Researcher: An isoleucine near the start of a target helix lies against both helices of our 66-residue minibinder. The target is a pyrin domain-containing protein from Pomacentridae, possibly just one domain of it.

Target sequence: MTTPKEILLRTLEELGKEEFDKFKWYLNQEGVLEDFKSIPKSRLEDANRVNTVDQMVQINGTTNAIKVTEKVLMKMNKIELVRKISRTIKECTGK

Starting binder: SELARTEARIARVERILRPLYDLAFNGAGKFAPLVAAAIETAYRRYDPLLDERDRLRRRLRRQGHQ

The predicted pose of the binder on its target:
């Protein structure tokens, strides 16, 4: 059974190095995430994709980690990847 | 080319999806079901175009256009 953390990890693995660094930059930005908690730079510095997923879930919770990921990816114009997340979540939860 | 036309159609659907996602993320209030329905409608056009793009890419790779 694929967990939400695994779905998020696979999503971040679609990003190249520069894109992943930009994704982490957005996670630290105040105001961009509005209703979600930003992640302090110290928690993201040198964080790999696994660590980053863990930080998103720890700080915002699983449901909000998914929403944060979708919002940041939309800021990065990764619309296809957002659709893939939505589809995979629906398939794994039956919703 | 056929691939380029498909990618242009994908881009057109994406221009519709972006403002819908912005509304969904910023709270659509009582309009949330309508925004969700509009996104689902756009997906019905989006998903086949993505599949067609992937099919065309595979065909071009077999023809040696790497």
């Amino acid at each position: 059974m694929t967990t939400p953390k695994e779905i998020l990890l696979r999503t971040l693995e679609e990003l190249g190095k520069e894109e992943f660094d930009k994704f982490k930059w957005y996670l630290n930005q105040e105001g961009v995430l509005e209703d979600f908690k930003s992640i302090p730079k110290s928690r993201l510095e040198d964080a790999n994709r696994v660590n980053t997923v863990d930080q998103m879930v720890q700080i915002n919770g699983t449901t909000n980690a998914i929403k944060v990921t979708e919002k940041v990816l939309m800021k990065m114009n990764k619309i296809e990847l957002v659709r893939k997340i939505s589809r995979t979540i629906k398939e794994c939860t039956g919703k | 080319s056929e691939l380029a036309r498909t990618e242009a159609r994908i881009a057109r659907v994406e221009r519709i999806l972006r403002p819908l996602y912005d509304l969904a993320f910023n709270g659509a209030g009582k309009f949330a079901p309508l925004v969700a329905a509009a996104i689902e409608t756009a997906y019905r056009r989006y998903d086949p175009l993505l599949d067609e793009r992937d099919r065309l890419r595979r065909r071009l790779r077999r023809q040696g256009h790497q």

How do the two fit together?

Modeller: All structures and outcomes here are computed predictions, and none comes from an assay. That isoleucine is the target's I79. From binder helix 1, E14 and L17 rest against it, R18 hydrogen-bonds to N77, Y21 covers M74 and V82, and F25 lies across E70, K71 and M74. From helix 2, Y43 meets R83, L50 meets E80, and Y46 touches I79, E80 and R83 while hydrogen-bonding to the E80 backbone. Salt bridges join binder D47 to target R83 and binder R53 to target E80.

Researcher: Each variant is compared with the template, the best design so far. What does E7->L do in binder helix 1?

Modeller: It comes out ahead in the prediction and becomes the template. Neither side chain keeps a lasting contact with the target, though binder R18 now leans on I79. Leucine may suit the helix better, but any such effect is indirect.

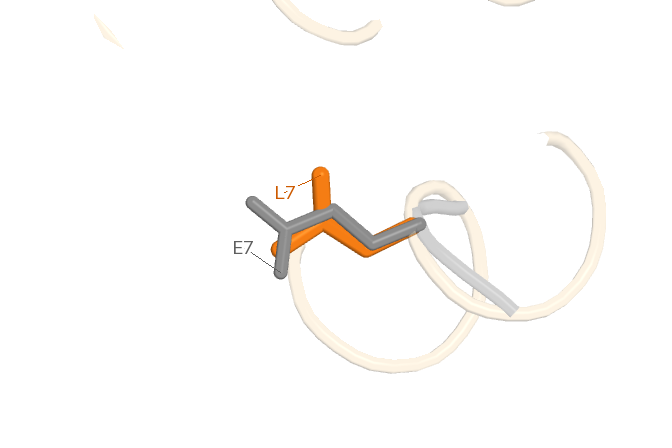
E7->L, with no target residue near enough to draw; close-ups show old side chains in gray, new ones in orange and target residues in blue. Each close-up shows one of several predicted models, with close polar atoms joined by dashes; the text follows the consensus of the predictions, so the two can differ.

Researcher: And L50->Y in helix 2?

Modeller: The calculation strongly disfavors it. Leucine sits against the target's E80, whereas the tyrosine variant has no reliable placement on the target. The ring may be too bulky there.

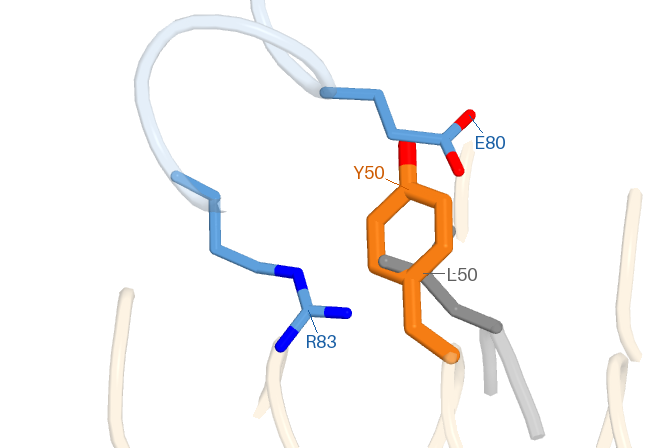
L50->Y with target E80 and R83.

Researcher: What about F25->W in helix 1?

Modeller: That variant comes out behind. Phenylalanine spans the target's E70, K71 and M74, but tryptophan keeps only K71. The larger ring system apparently fits less well over the methionine and the neighboring side-chain stems.

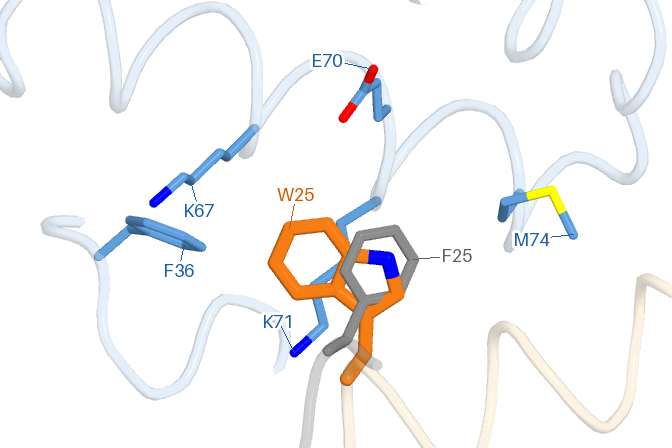
F25->W with target F36, K67, E70, K71 and M74.

Researcher: How does A24->K fare next door?

Modeller: It is favored by the calculation and joins L7 in the template. Alanine has no regular partner, while lysine just grazes the target's E70. Opposite charges plausibly help even at that loose range. Binder R18 gives up its contact with I79.

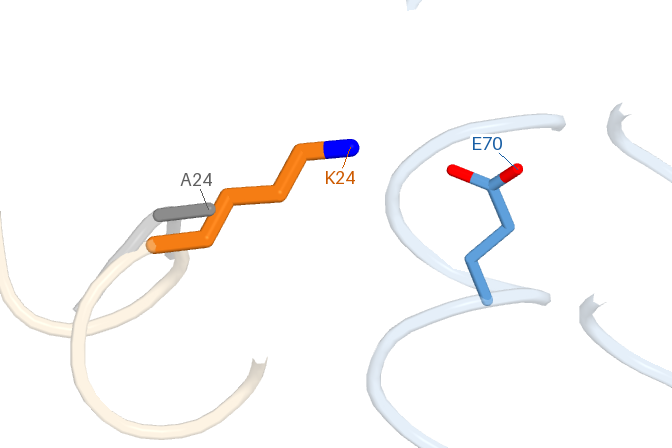
A24->K with target E70.

Researcher: What happens with R53->F in helix 2?

Modeller: It falls far behind in the prediction. Arginine forms a salt bridge with the target's E80, and phenylalanine finds nothing to hold. Binder Y21 and Y46 gain contact with I79, and D47 with R87, but these evidently cannot replace the charge pair.

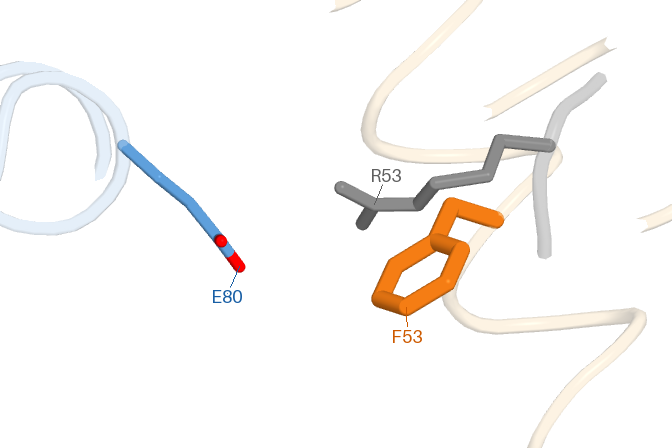
R53->F with target E80.

Researcher: And D47->E, in the same helix?

Modeller: Strongly disfavored. In this template, aspartate bridges both R83 and R87 of the target. Glutamate keeps both bridges and adds packing, but binder L17 leaves I79, and Y46 loses its hydrogen bond to the E80 backbone while touching I79. The extra methylene may push the helices out of position.

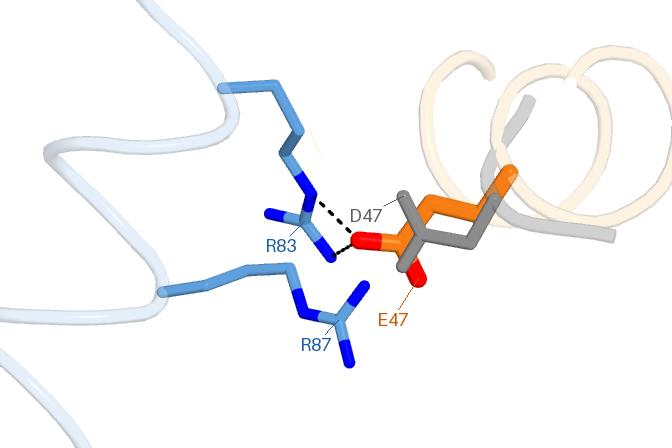
D47->E with target R83 and R87.

Researcher: What does L50->Y do now that the template carries K24?

Modeller: Again it comes out far behind. Leucine's contact with target E80 gives way to an uncertain binding arrangement, so the lysine on the other helix offers no rescue.

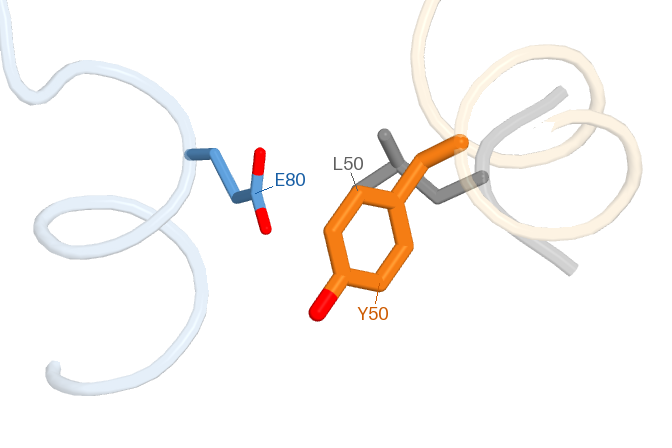
L50->Y with target E80.

Researcher: Back in helix 1, how about E14->I?

Modeller: The calculation disfavors it heavily. Isoleucine touches the target's I79, as glutamate does. Binder R18 gains a hydrogen bond to the M74 backbone, K24 bridges to E70 and Y46 reaches I79, but L17 loses I79 and Y46 its backbone bond to E80. A hydrophobic neighbor does not automatically call for a hydrophobic partner.

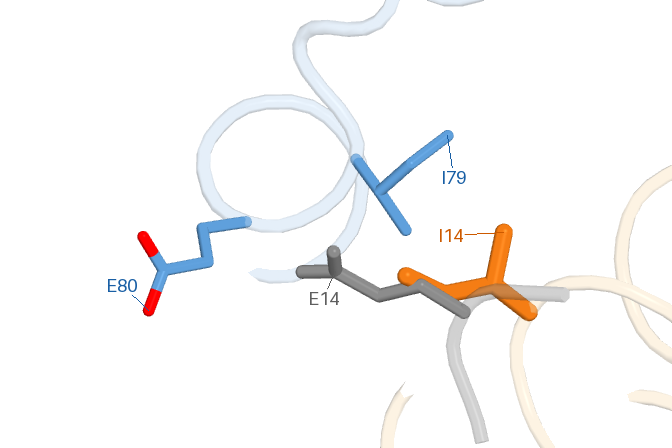
E14->I with target I79 and E80.

Researcher: And E14->F?

Modeller: This one also lands far behind. Where glutamate rests on target I79, phenylalanine leaves the complex without a dependable model, so there are no new contacts to interpret.

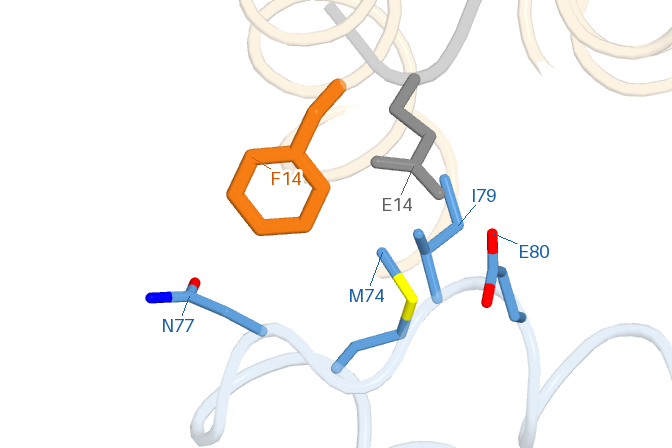
E14->F with target M74, N77, I79 and E80.

Researcher: What about E14->Y?

Modeller: It is disfavored by a wide margin. Tyrosine keeps the target's I79, adds M74, and hydrogen-bonds to N77 and the M74 backbone, while binder K24 pairs with E70. Yet Y46 again loses its bond to the E80 backbone. Local gains may come at the expense of the overall fit.

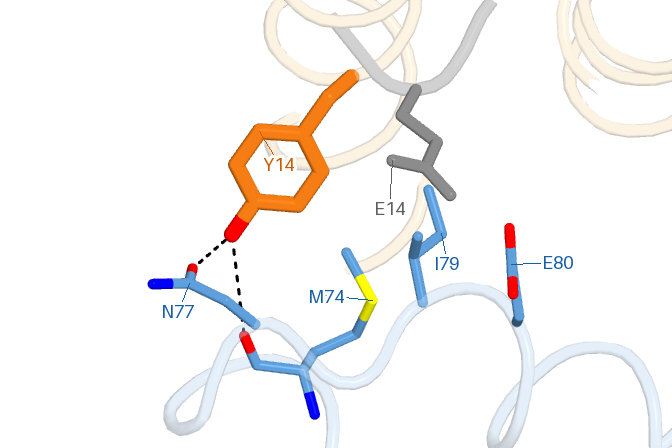
E14->Y with target M74, N77, I79 and E80.

Researcher: How does D47->Q do in helix 2?

Modeller: The prediction puts it far behind. The neutral amide cannot reproduce aspartate's salt bridges to target R83 and R87, and no convincing docked arrangement emerges. Glutamine has glutamate's extra length without its charge, and both features may hurt.

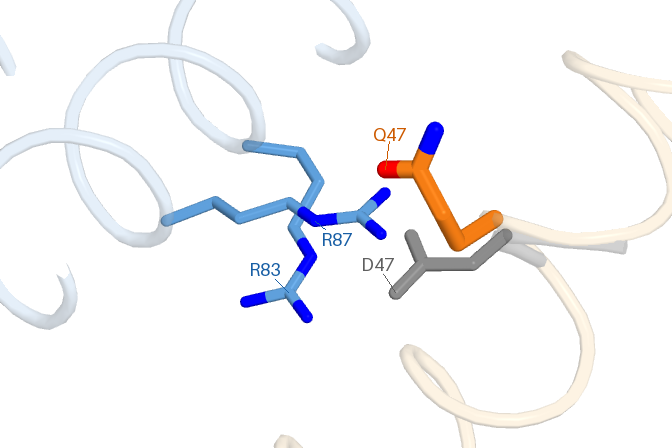
D47->Q laid onto the earlier design's pose, with target R83 and R87.

Researcher: And E14->S in helix 1?

Modeller: It comes out behind, though by less than the other substitutions there so far. Serine only brushes the target's I79, probably being too short to cover it as glutamate does. Binder R18 picks up M74 and K24 bridges to E70, without making up the difference.

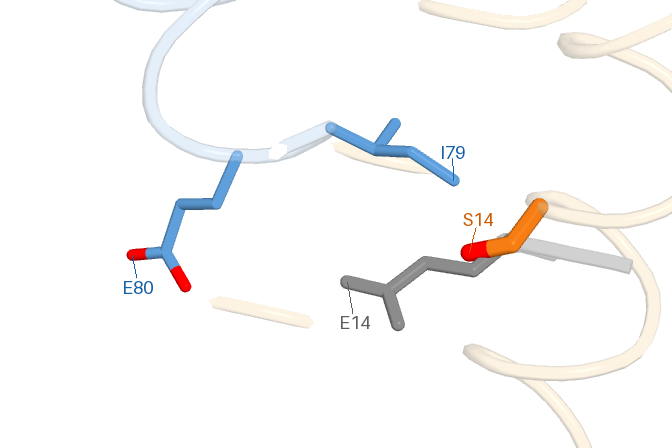
E14->S with target I79 and E80.

Researcher: What does E14->D give?

Modeller: A variant the calculation strongly disfavors. Aspartate still touches target I79, and binder K24 and E40 form salt bridges with E70 and K90, but Y46's backbone bond to E80 disappears. Charge alone is evidently not enough. Glutamate's combination of reach and polarity may matter, though the contacts do not fully explain the preference.

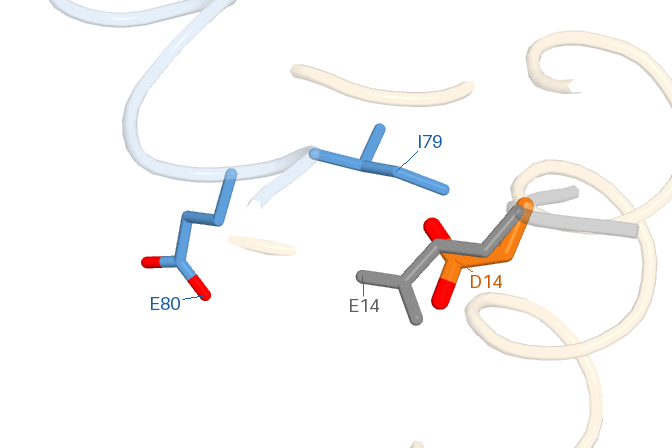
E14->D with target I79 and E80.

Researcher: Turning to helix 2, how does Y46->E fare?

Modeller: It comes out behind in the prediction. Tyrosine lies against the target's E80 and R83 and hydrogen-bonds to the E80 backbone; glutamate trades all that for a salt bridge with R83. Binder K24 and E40 gain bridges to E70 and K90, and the Y43 backbone bonds to R83, but L17 leaves I79 and L50 leaves E80. The ring seems to support the packing around it.

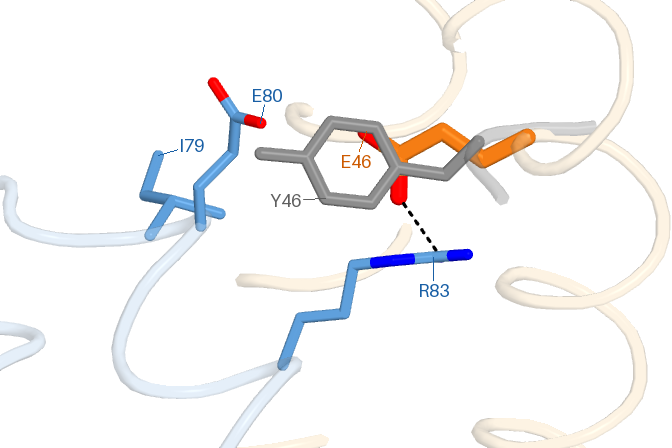
Y46->E with target I79, E80 and R83.

Researcher: And Y46->L?

Modeller: That is heavily disfavored. Leucine keeps none of tyrosine's contacts with target E80 and R83, and binder L17 loses I79, although K24 bridges to E70. With neither tyrosine's reach nor glutamate's charge, leucine appears to have nothing to offer here.

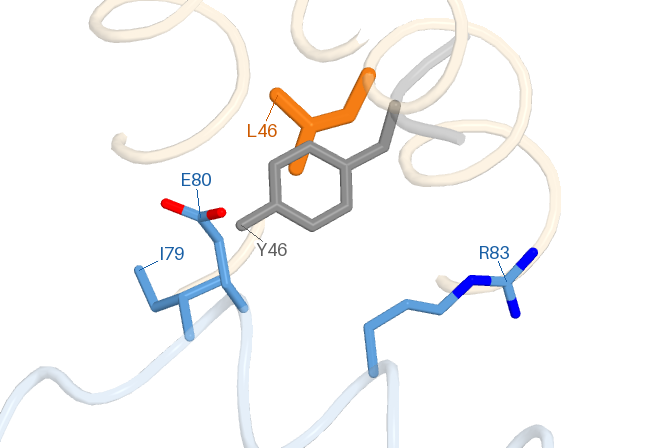
Y46->L with target I79, E80 and R83.

Researcher: What about D47->A beside it?

Modeller: It trails the template in the prediction. Both salt bridges go, leaving a faint touch on the target's R83, while binder Y46 gains I79. Alanine costs less than glutamate or glutamine, which suggests that excess length here is more disruptive than missing charge.

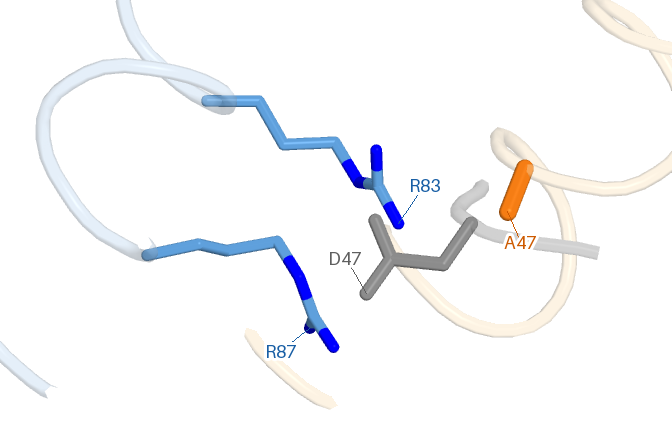
D47->A with target R83 and R87.

Researcher: How does L50->E turn out?

Modeller: Far behind, with no trustworthy placement of the binder. It puts an acid where leucine meets the target's acidic E80, so repulsion is a likely cause. Together with tyrosine, this points to a position suited to a moderately sized nonpolar side chain.

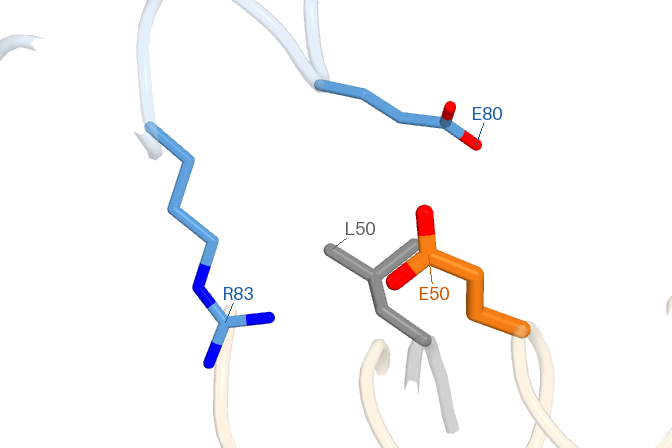
L50->E with target E80 and R83.

Researcher: And R18->Q in helix 1?

Modeller: The calculation favors it, and it enters the template. Arginine hydrogen-bonds to the target's N77. Glutamine retains that link, adds one to the M74 backbone, and nestles against M74 and I79. A shorter amide, able to donate and accept hydrogen bonds, seems to fit this turn between target helices. Binder K24 also bridges to E70, but since several disfavored variants share that bridge, it is unlikely to be the whole explanation.

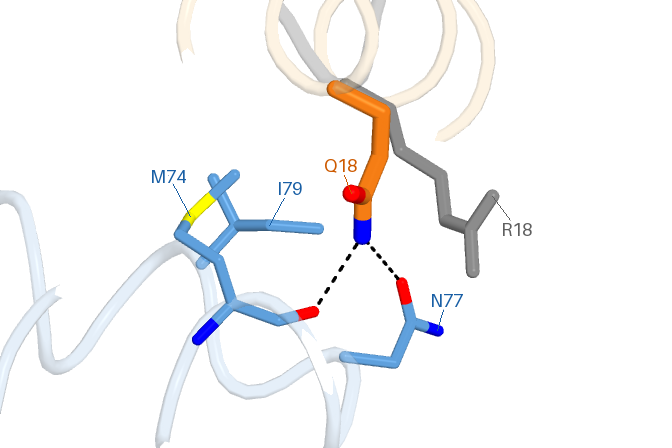
R18->Q with target M74, N77 and I79.

Researcher: What does L17->E do next to it?

Modeller: It comes out far behind the new template. Glutamate still touches the target's I79, as leucine does, but binder Q18 loses both hydrogen bonds and its packing with M74. A charge against this nonpolar spot probably unsettles the neighboring glutamine.

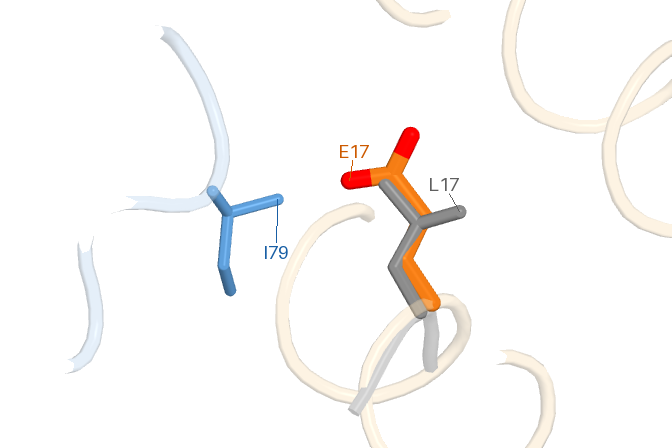
L17->E with target I79.

Researcher: Which design is best overall?

Modeller: The one carrying E7->L + A24->K + R18->Q. It comes out far ahead of the start in the prediction, with a confidently modelled interface.

Final binder: SELARTLARIARVERILQPLYDLKFNGAGKFAPLVAAAIETAYRRYDPLLDERDRLRRRLRRQGHQ

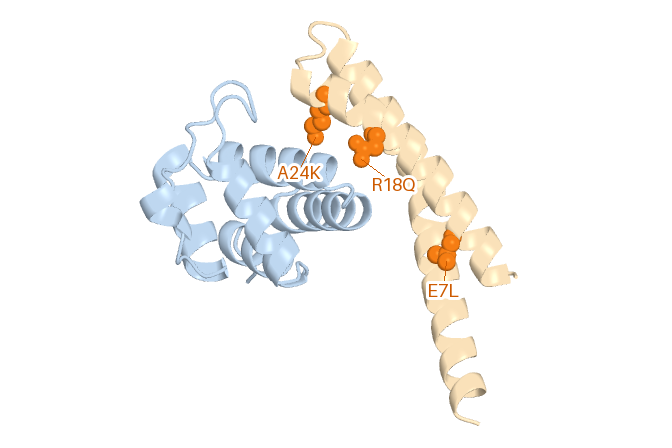
The whole final complex, with the target in pale blue, the binder in pale orange and the side chains that differ from the start as orange spheres.

Researcher: So what does this target want from a binder?

Modeller: The predictions favor one helix covering the target's nonpolar M74, I79 and V82, and another matching the charges of E80, R83 and R87.

On binder helix 1, that means glutamate at 14 and leucine at 17 against I79, and glutamine at 18 hydrogen-bonding to N77 and the M74 backbone. Lysine at 24 pairs with E70, and phenylalanine at 25 covers L33, E70, K71 and M74. Leucine at 7 is favored without a steady target contact.

On helix 2, they favor tyrosine at 46 for packing and the E80 backbone bond, a short acid at 47 for both target arginines, leucine at 50 against E80, and arginine at 53 to pair with its charge. Binder Y21 and Y43 also contact the target, but no variant tests them.

The predictions argue against larger rings at 25, a ring at 50 or 53, acids at 17 or 50, longer side chains at 47, and every replacement tried at 14 and 46. Above all, they disfavor several variants that add contacts while disturbing binder L17 on I79 or the bond from Y46 to the E80 backbone, so each substitution is best judged across the whole interface.